User: The target is a GNAT family N-acetyltransferase.

Target sequence: MELIIRGREPSDAAGFQRLYSHPDVYRWTTQLPFPSVATWQKKFERMDSEGYIGFVAELDGKMVGELTLFVENRPRTRHGLSFGIGVDPAFSGRGIGERLIRSGLDYAFNWLGATRVELEVFHDNERARRLYQRIGFEQEGVRRKACLRDGEYHDIILMALLRGE

Starting minibinder: SEEEKEENEEEIKNILIELRNLFEQFRDHFKILKENPGDPEAEENFERFLKAFPEQLPYILRRLIKELKKS

This is the structural model for those sequences.
Amino acid sequence: MELIIRGREPSDAAGFQRLYSHPDVYRWTTQLPFPSVATWQKKFERMDSEGYIGFVAELDGKMVGELTLFVENRPRTRHGLSFGIGVDPAFSGRGIGERLIRSGLDYAFNWLGATRVELEVFHDNERARRLYQRIGFEQEGVRRKACLRDGEYHDIILMALLRGE
Amino acid sequence: SEEEKEENEEEIKNILIELRNLFEQFRDHFKILKENPGDPEAEENFERFLKAFPEQLPYILRRLIKELKKS
Repeated sequence: MELIIRGREPSDAAGFQRLYSHPDVYRWTTQLPFPSVATWQKKFERMDSEGYIGFVAELDGKMVGELTLFVENRPRTRHGLSFGIGVDPAFSGRGIGERLIRSGLDYAFNWLGATRVELEVFHDNERARRLYQRIGFEQEGVRRKACLRDGEYHDIILMALLRGE
Repeated sequence: SEEEKEENEEEIKNILIELRNLFEQFRDHFKILKENPGDPEAEENFERFLKAFPEQLPYILRRLIKELKKS
């Protein structure tokens, strides 16, 4: 079985619906439960119009993860990018998230001219925070009670990685 | 209209994909449990999936029935 990282394609909307319909995925993101393929098709159109760059992790032809780089278009902030990431929980523990992040970082730093990449993570997502720290992300702040999950507002940790660190 | 018929057929196809995705997720979790007996992470992930299943399946099926009534 071989893991491949490739660019996102329009037909991946079905894979995004599958990924983000899983409670162990959407609970750690800002995505809502009950996604549809049609909704993701529309989201892809908006993401493409914004110039966002998508990566898909594929294992034996099956999408098992995604990373989307959110680009900034304002002249004074376009050197900084952020991203969203999701990995199929049935395939956790195989380094898929790290492969996606490192691919996104290479693209951001070496092809988009970014000098900074940012992320947001739930305060209690210890597994994700340890992964980000291992890659070199550092905490920059806390957004208090910034995201609702299952009826409660949770703190969001802000982290960033600067080029050359 | 012909345009409305095409949209209806595409939505039915998309909903069927959603249904397939749900059962493929079930199969994937079951396969991982079989290949990794006693793995607590695999068991916990499957339990969370199973807690969501009774809400996800009827939602998908109701949408499919609604679209089929249009055709």

All structures and binding effects discussed here are computed predictions, not measurements.

Binder Gln25 lies against target Arg18 and hydrogen-bonds to its backbone, Glu55 touches target Phe34, and Pro58 has no steady contact. Predict the consequence of Gln25Met, Glu55Gln and Pro58Arg for target engagement.

Reply: Probably stronger engagement, so this mutant becomes the reference for further mutations. Met25 rests against target Arg18, Ser21 and His22, Gln55 stays on target Phe34, and Arg58 makes no lasting contact. Methionine's broader nonpolar packing may explain the gain, though its effect isn't isolated.

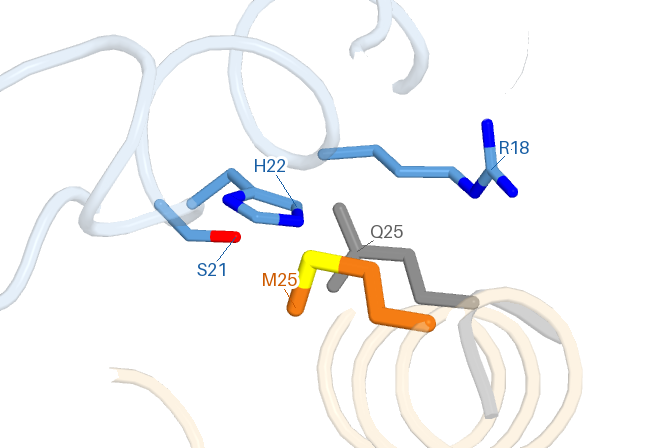
Gln25Met beside target Arg18, Ser21 and His22, with the old side chain gray, the new one orange and target residues blue. Here and below, any dashes link polar atoms that lie close in one sampled model; the text counts only contacts that most of the models share.

User: Binder Glu24 forms a salt bridge with target Arg18, and Gln55 touches target Phe34. Would Glu24Lys with Gln55Asn be a step backward?

Reply: Yes, predicted binding worsens sharply, and the reference stays. No reliable binding arrangement emerges. Lysine may repel target Arg18, although the shorter Asn55 could also contribute.

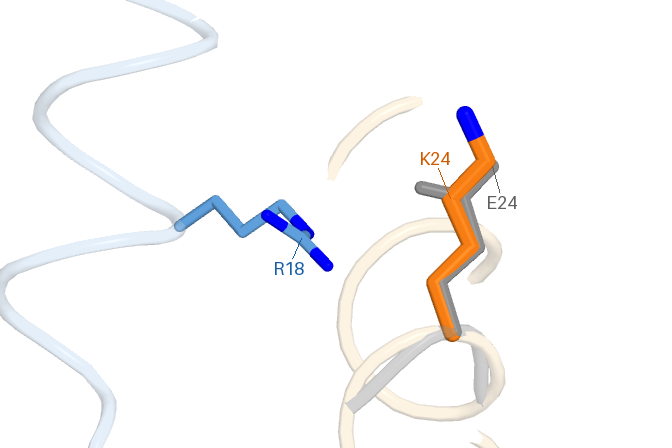
Glu24Lys overlaid on the reference pose, near target Arg18.

User: Binder Glu24 pairs with target Arg18, while Arg48 pairs with target Asp24 and touches the like-charged target Arg27. Is the Glu24Asp, Arg48Ile mutant worse at binding than the reference?

Reply: Yes, it's predicted to be worse. Binder Asp24 hardly reaches target Arg18, and Ile48 sits against target Pro23. Giving up one or both salt bridges is the likely cost.

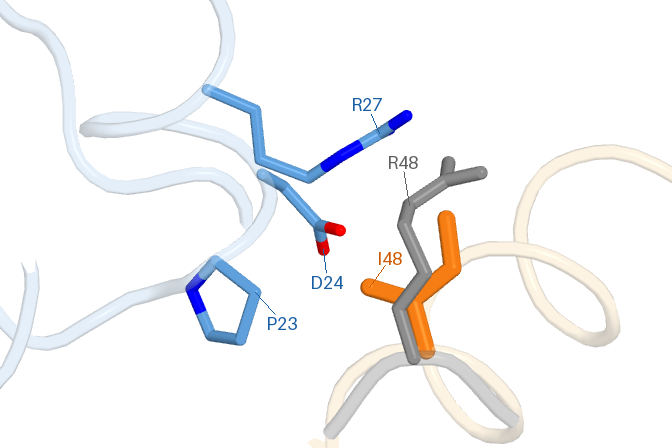
Arg48Ile with target Pro23, Asp24 and Arg27.

User: Binder Asn14, His29 and Gln55 touch target Val37, His22 and Phe34, respectively. Tell me whether combining Asn14His, His29Tyr and Gln55Tyr affects binding.

Reply: It doesn't appear to in the predictions, so the reference stands. Each position keeps its partner, and Tyr29 adds hydrogen bonds to target His22 and Asp24. The contacts don't explain why those bonds bring no net gain.

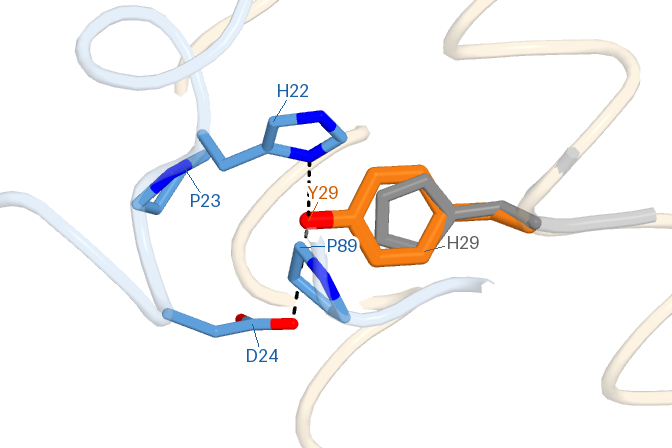
His29Tyr with target His22, Pro23, Asp24 and Pro89.

User: Binder Glu24 pairs with target Arg18, Met25 lies against target Arg18, Ser21 and His22, and Gln55 meets target Phe34. Does the Glu24Asp, Met25Trp, Gln55Arg mutant represent an improvement?

Reply: No; predicted binding is neither better nor worse. Trp25 extends to target Asp88 and Pro89 and hydrogen-bonds to target Ser21 and the Arg18 backbone, while Arg55 stays on target Phe34. Binder Asp24 loses the salt bridge, so gains and losses may cancel.

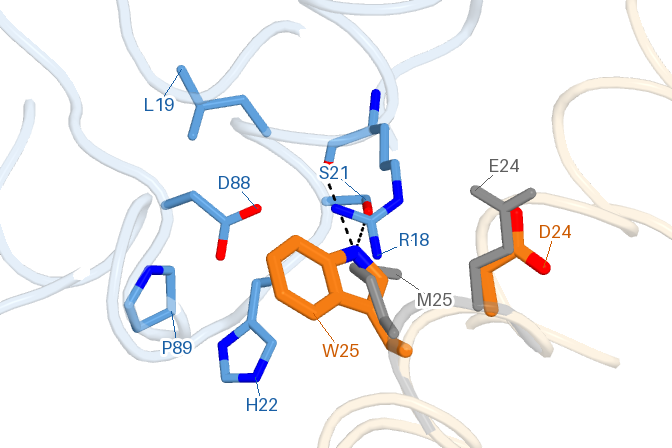
Met25Trp and Glu24Asp with target Arg18, Ser21, His22, Asp88 and Pro89.

User: Binder His29 rests on target His22. Predict the consequence of His29Tyr alone.

Reply: Probably stronger engagement, and this is the new reference. Tyr29 keeps that packing and hydrogen-bonds to target His22 and Asp24, likely helped by its longer reach and hydroxyl group. This suggests that Asn14His, Gln55Tyr or both offset the benefit earlier.

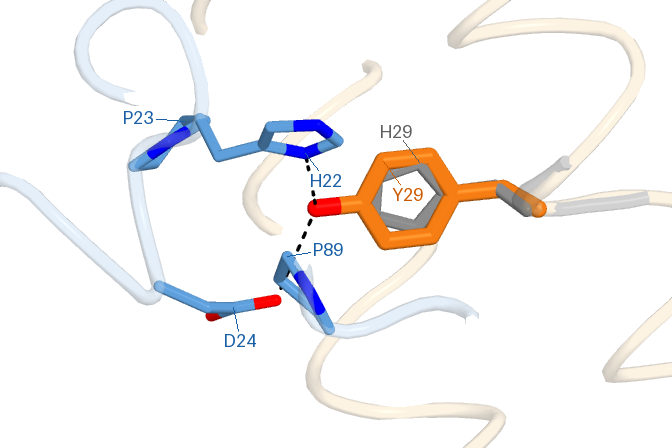
His29Tyr beside target His22, Pro23, Asp24 and Pro89.

User: Binder Met25 contacts target Arg18, Ser21 and His22, Glu47 has no lasting partner, and Gln55 touches target Phe34. Would Met25Trp, Glu47Leu and Gln55Arg together be a step backward?

Reply: Yes, modelled binding worsens. Trp25 makes the same extensive contacts as before, Leu47 stays off the target, and Arg55 keeps target Phe34. Binder Asp28 loses target Ala90, but the contacts offer no clear cause.

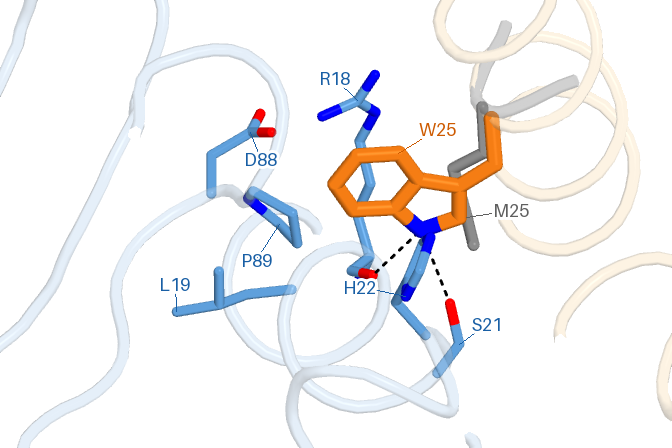
Met25Trp with target Arg18, Ser21, His22, Asp88 and Pro89.

User: Binder Asn21 hydrogen-bonds to target Gln17 and the Ala14 backbone, while binder Glu24 and Arg48 pair with target Arg18 and Asp24. Is the Asn21His, Glu24Gln, Arg48Glu mutant worse than the reference?

Reply: Yes, far worse in the predictions, with no dependable placement on the target. The charges behind both salt bridges are gone, and Glu48 may repel target Asp24. The bulkier His21 might also fit poorly.

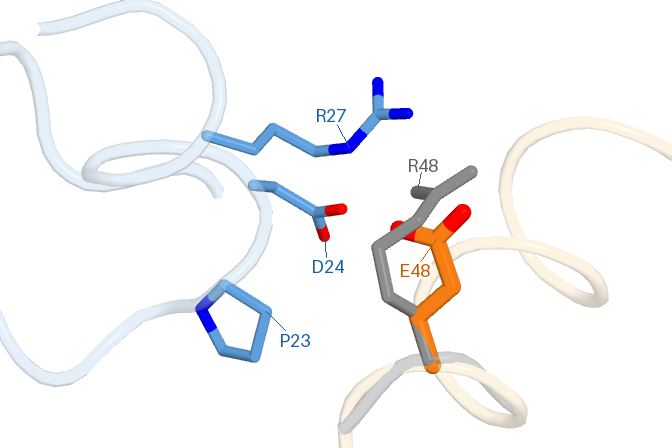
Arg48Glu overlaid on the reference pose, near target Pro23, Asp24 and Arg27.

User: Binder Glu11 grazes target Ala38, Asn45 touches target Asp24, and Gln56 meets target Phe34 and hydrogen-bonds to the target Ser21 backbone. Tell me whether combining Glu11Ser, Asn45Glu and Gln56Glu affects binding.

Reply: It seems to: predicted binding weakens greatly, and no convincing complex forms. Glu45 would put negative charge beside target Asp24, and Glu56 cannot donate a hydrogen bond as glutamine does. Either could contribute.

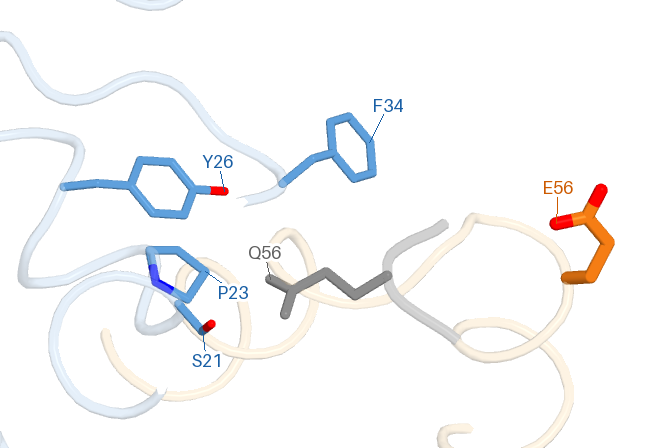
Gln56Glu overlaid on the reference pose, near target Ser21, Pro23, Tyr26 and Phe34.

User: Binder Glu18, in the first helix, nestles against target Gln17, Ser36 and Val37 and hydrogen-bonds to the Val37 backbone. Does Glu18Ile represent an improvement?

Reply: No, a large predicted regression that leaves the binder's position uncertain. Isoleucine's branched, nonpolar side chain cannot accept that hydrogen bond, which suggests that Glu18 is an anchor.

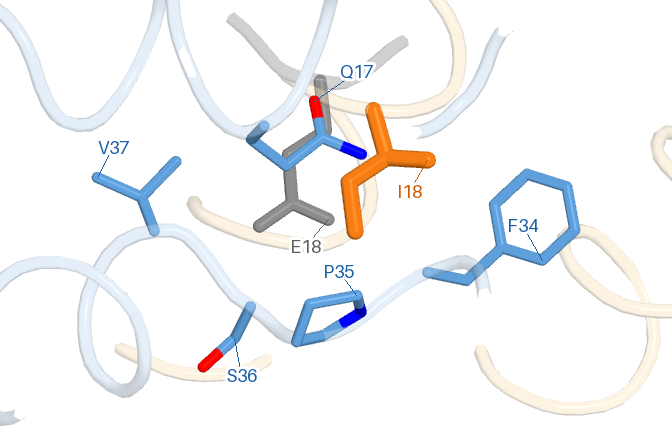
Glu18Ile with target Gln17, Ser36 and Val37.

User: In the binder's second helix, Arg48 pairs with target Asp24 and touches target Pro23 and Arg27, while Tyr59 rests on target Phe34. Predict the consequence of Arg48Val with Tyr59Arg.

Reply: Probably weaker engagement. Val48 keeps only target Pro23, Arg59 still meets target Phe34, and Tyr29 loses its bond to target Asp24. Leaving that aspartate without its charged partner may hurt, as may removing the ring at position 59.

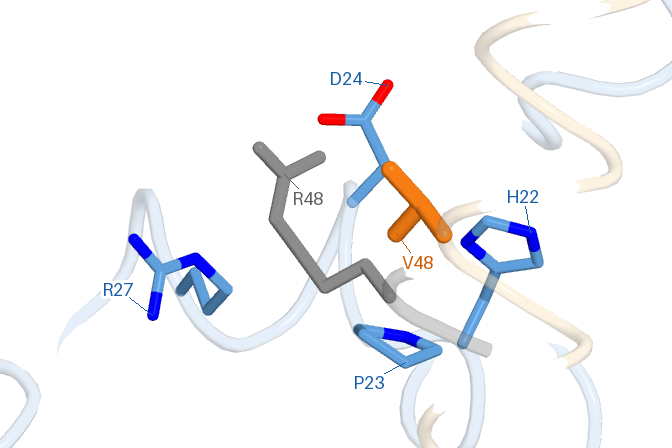
Arg48Val with target His22, Pro23, Asp24 and Arg27.

User: Binder Asn45 touches target Asp24, Gln55 and Gln56 touch target Phe34, and Gln56 also bonds to the target Ser21 backbone. Would Asn45Tyr, Gln55Arg and Gln56Lys be a step backward?

Reply: Yes, computed binding worsens. Tyr45 adds target Pro89, Arg55 keeps target Phe34, and Lys56 hydrogen-bonds to the backbones of target Ser21 and Pro33. Binder Tyr29 loses its bond to target Asp24, and binder Asp28 leaves target Ala90, but the cause remains unclear.

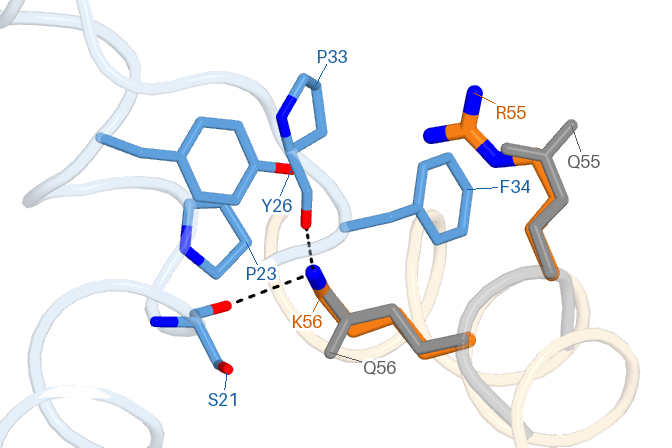
Gln56Lys and Gln55Arg with target Ser21, Pro33 and Phe34.

User: Binder Glu41, early in the second helix, forms a salt bridge with target Arg127. Is the Glu41Pro mutant worse at binding than the reference?

Reply: No, they're predicted to be comparable. Pro41 has no persistent target contact, so this bridge seems dispensable. Proline is also often tolerated near the start of a helix.

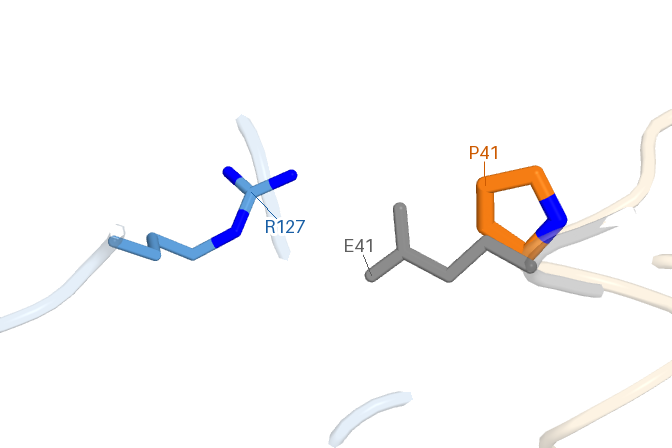
Glu41Pro near target Arg127.

User: Binder Glu24 pairs with target Arg18, and Asn45 touches target Asp24. Tell me whether Glu24Asp with Asn45Tyr affects binding.

Reply: It doesn't appear to in the model, and the reference is unchanged. Binder Asp24 loses contact, while Tyr45 lies against target Asp24 and Pro89. The added packing may compensate, or the bridge to target Arg18 may matter little.

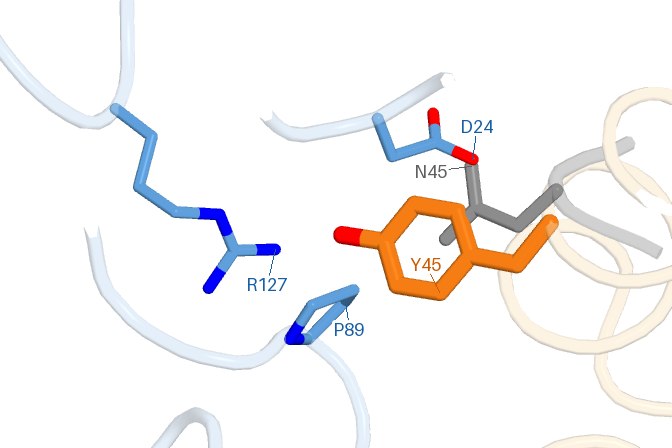
Asn45Tyr with target Asp24, Pro89 and Arg127.

User: Binder Ile32 rests on target Ala90, and Asn45 on target Asp24. Does the Ile32Ala, Asn45His mutant represent an improvement?

Reply: Yes, a predicted improvement, and it becomes the reference. Ala32 keeps target Ala90, while His45 touches target Asp24 and Pro89 and hydrogen-bonds to the Pro89 backbone. Binder Tyr29 trades its bond to target Asp24 for packing against target Pro89 and Ala90. The smaller alanine and the new bond may together seat the binder closer to this loop.

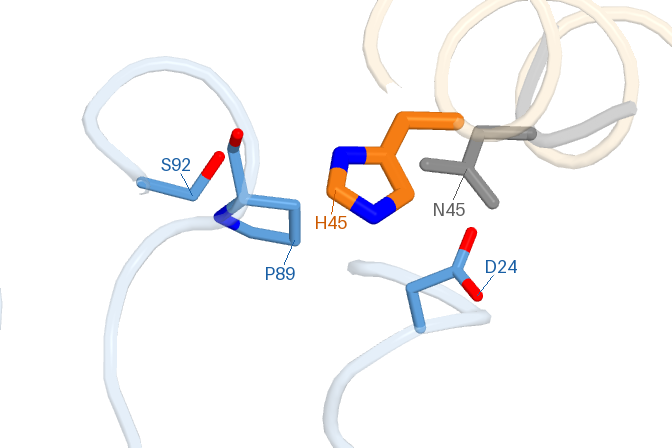
Asn45His with target Asp24, Pro89 and Ser92.

User: Binder Ile17 only brushes target Ala14 and Val37. Predict the consequence of Ile17Gln.

Reply: Probably no change in engagement, so the reference stays. The new glutamine just grazes target Ala14, suggesting that this position contributes little.

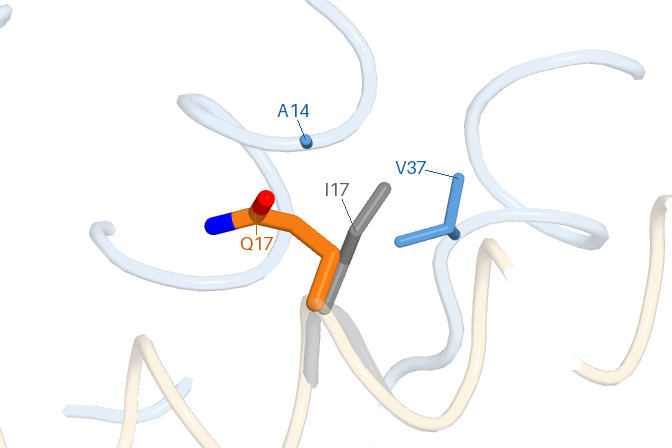
Ile17Gln near target Ala14 and Val37.

User: Binder Asn21 bonds to target Ala14 and Gln17, Ala32 touches target Ala90, and Glu41 pairs with target Arg127. Would Asn21Gln, Ala32Ser and Glu41Asp be a step backward?

Reply: Yes, predicted binding worsens greatly. Gln21 keeps both hydrogen bonds, but Ser32 scarcely reaches target Ala90, and Asp41 loses its partner. Binder Glu35 also loses its salt bridge with target Arg94, and His45 its bond to target Pro89. Since Glu41Pro is tolerated, a disturbed fit around position 21 or 32 is the likelier cause.

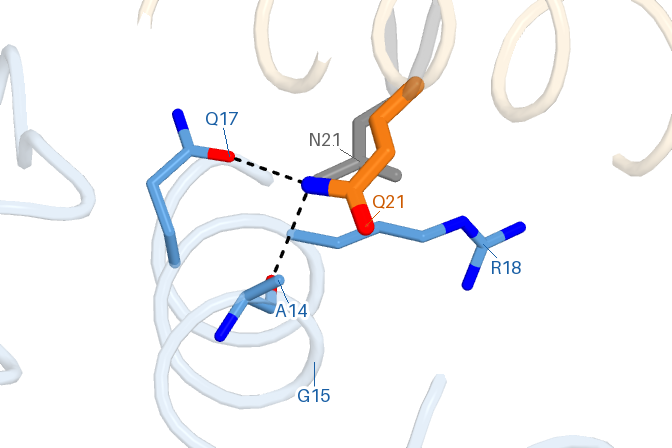
Asn21Gln with target Ala14, Gly15, Gln17 and Arg18.

User: Binder Glu18 bonds to the target Val37 backbone, Asn21 bonds to target Ala14 and Gln17, and Gln55 touches target Phe34. Is the Glu18Tyr, Asn21Phe, Gln55Met mutant worse than the reference?

Reply: Yes, it's computed to be far worse. Tyr18 leaves target Ser36 and Val37 and bonds to target Ser21, Phe21 merely rests against target Ala14 and Arg18, and Met55 keeps target Phe34. The aromatic rings apparently cannot replace the original hydrogen bonds.

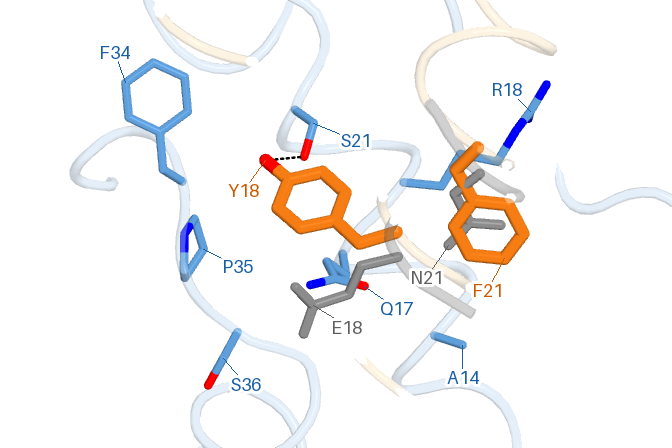
Glu18Tyr and Asn21Phe with target Ala14, Gln17, Arg18, Ser21 and Ser36.

User: Binder Glu18 contacts target Gln17, Ser36 and Val37, and Arg48 pairs with target Asp24. Tell me whether Glu18Pro with Arg48Trp affects binding.

Reply: It seems to: predicted binding weakens sharply. Pro18 keeps only target Gln17, and Trp48 lies against target Asp24 and Arg27 without a salt bridge. Both polar losses probably matter, and proline may also distort the first helix.

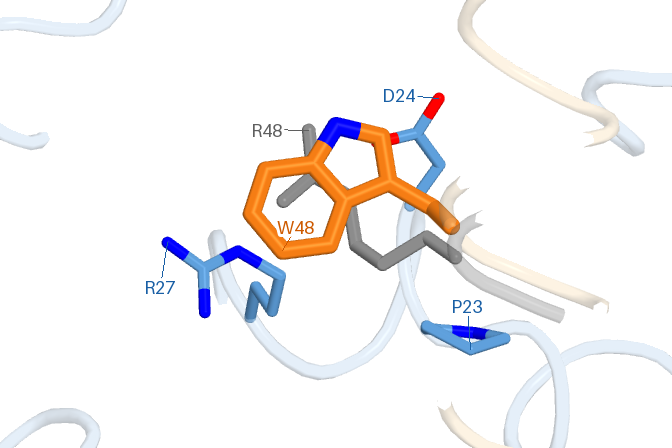
Arg48Trp with target Pro23, Asp24 and Arg27.

User: Which design is best overall?

Reply: The reference carrying Gln25Met, His29Tyr, Ile32Ala, Asn45His, Glu55Gln and Pro58Arg. It is predicted to bind far better than the starting design, with a confidently modelled interface.

Final sequence: SEEEKEENEEEIKNILIELRNLFEMFRDYFKALKENPGDPEAEEHFERFLKAFPQQLRYILRRLIKELKKS

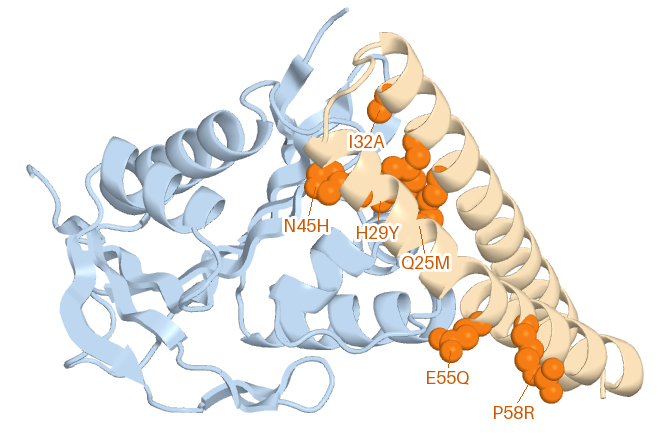
The final complex, with the target pale blue, the binder pale orange and side chains that differ from the start as orange spheres.

User: What does this target want from a binder?

Reply: On the binder's first helix, the predictions favor Glu18 for bonding to the target Val37 backbone, and Tyr29 for packing and bonding at target His22. Single mutations support both. Evidence from combined mutations favors a compact amide at 21 for target Ala14 and Gln17, an acid at 24 near target Arg18, methionine at 25 and a small alanine at 32 against target Ala90.

On the second helix, they favor His45 reaching the target Pro89 backbone, Arg48 pairing with target Asp24, Gln56 bonding to the target Ser21 backbone and Tyr59 resting on target Phe34, though none is tested alone. Binder positions 17 and 41 appear tolerant.

The predictions argue against nonpolar or aromatic replacements at 18, larger residues at 21, losing the positive charge at 48, and introducing like charges opposite target Arg18 or Asp24. Extra contact alone, as with tryptophan at 25, does not ensure better predicted binding.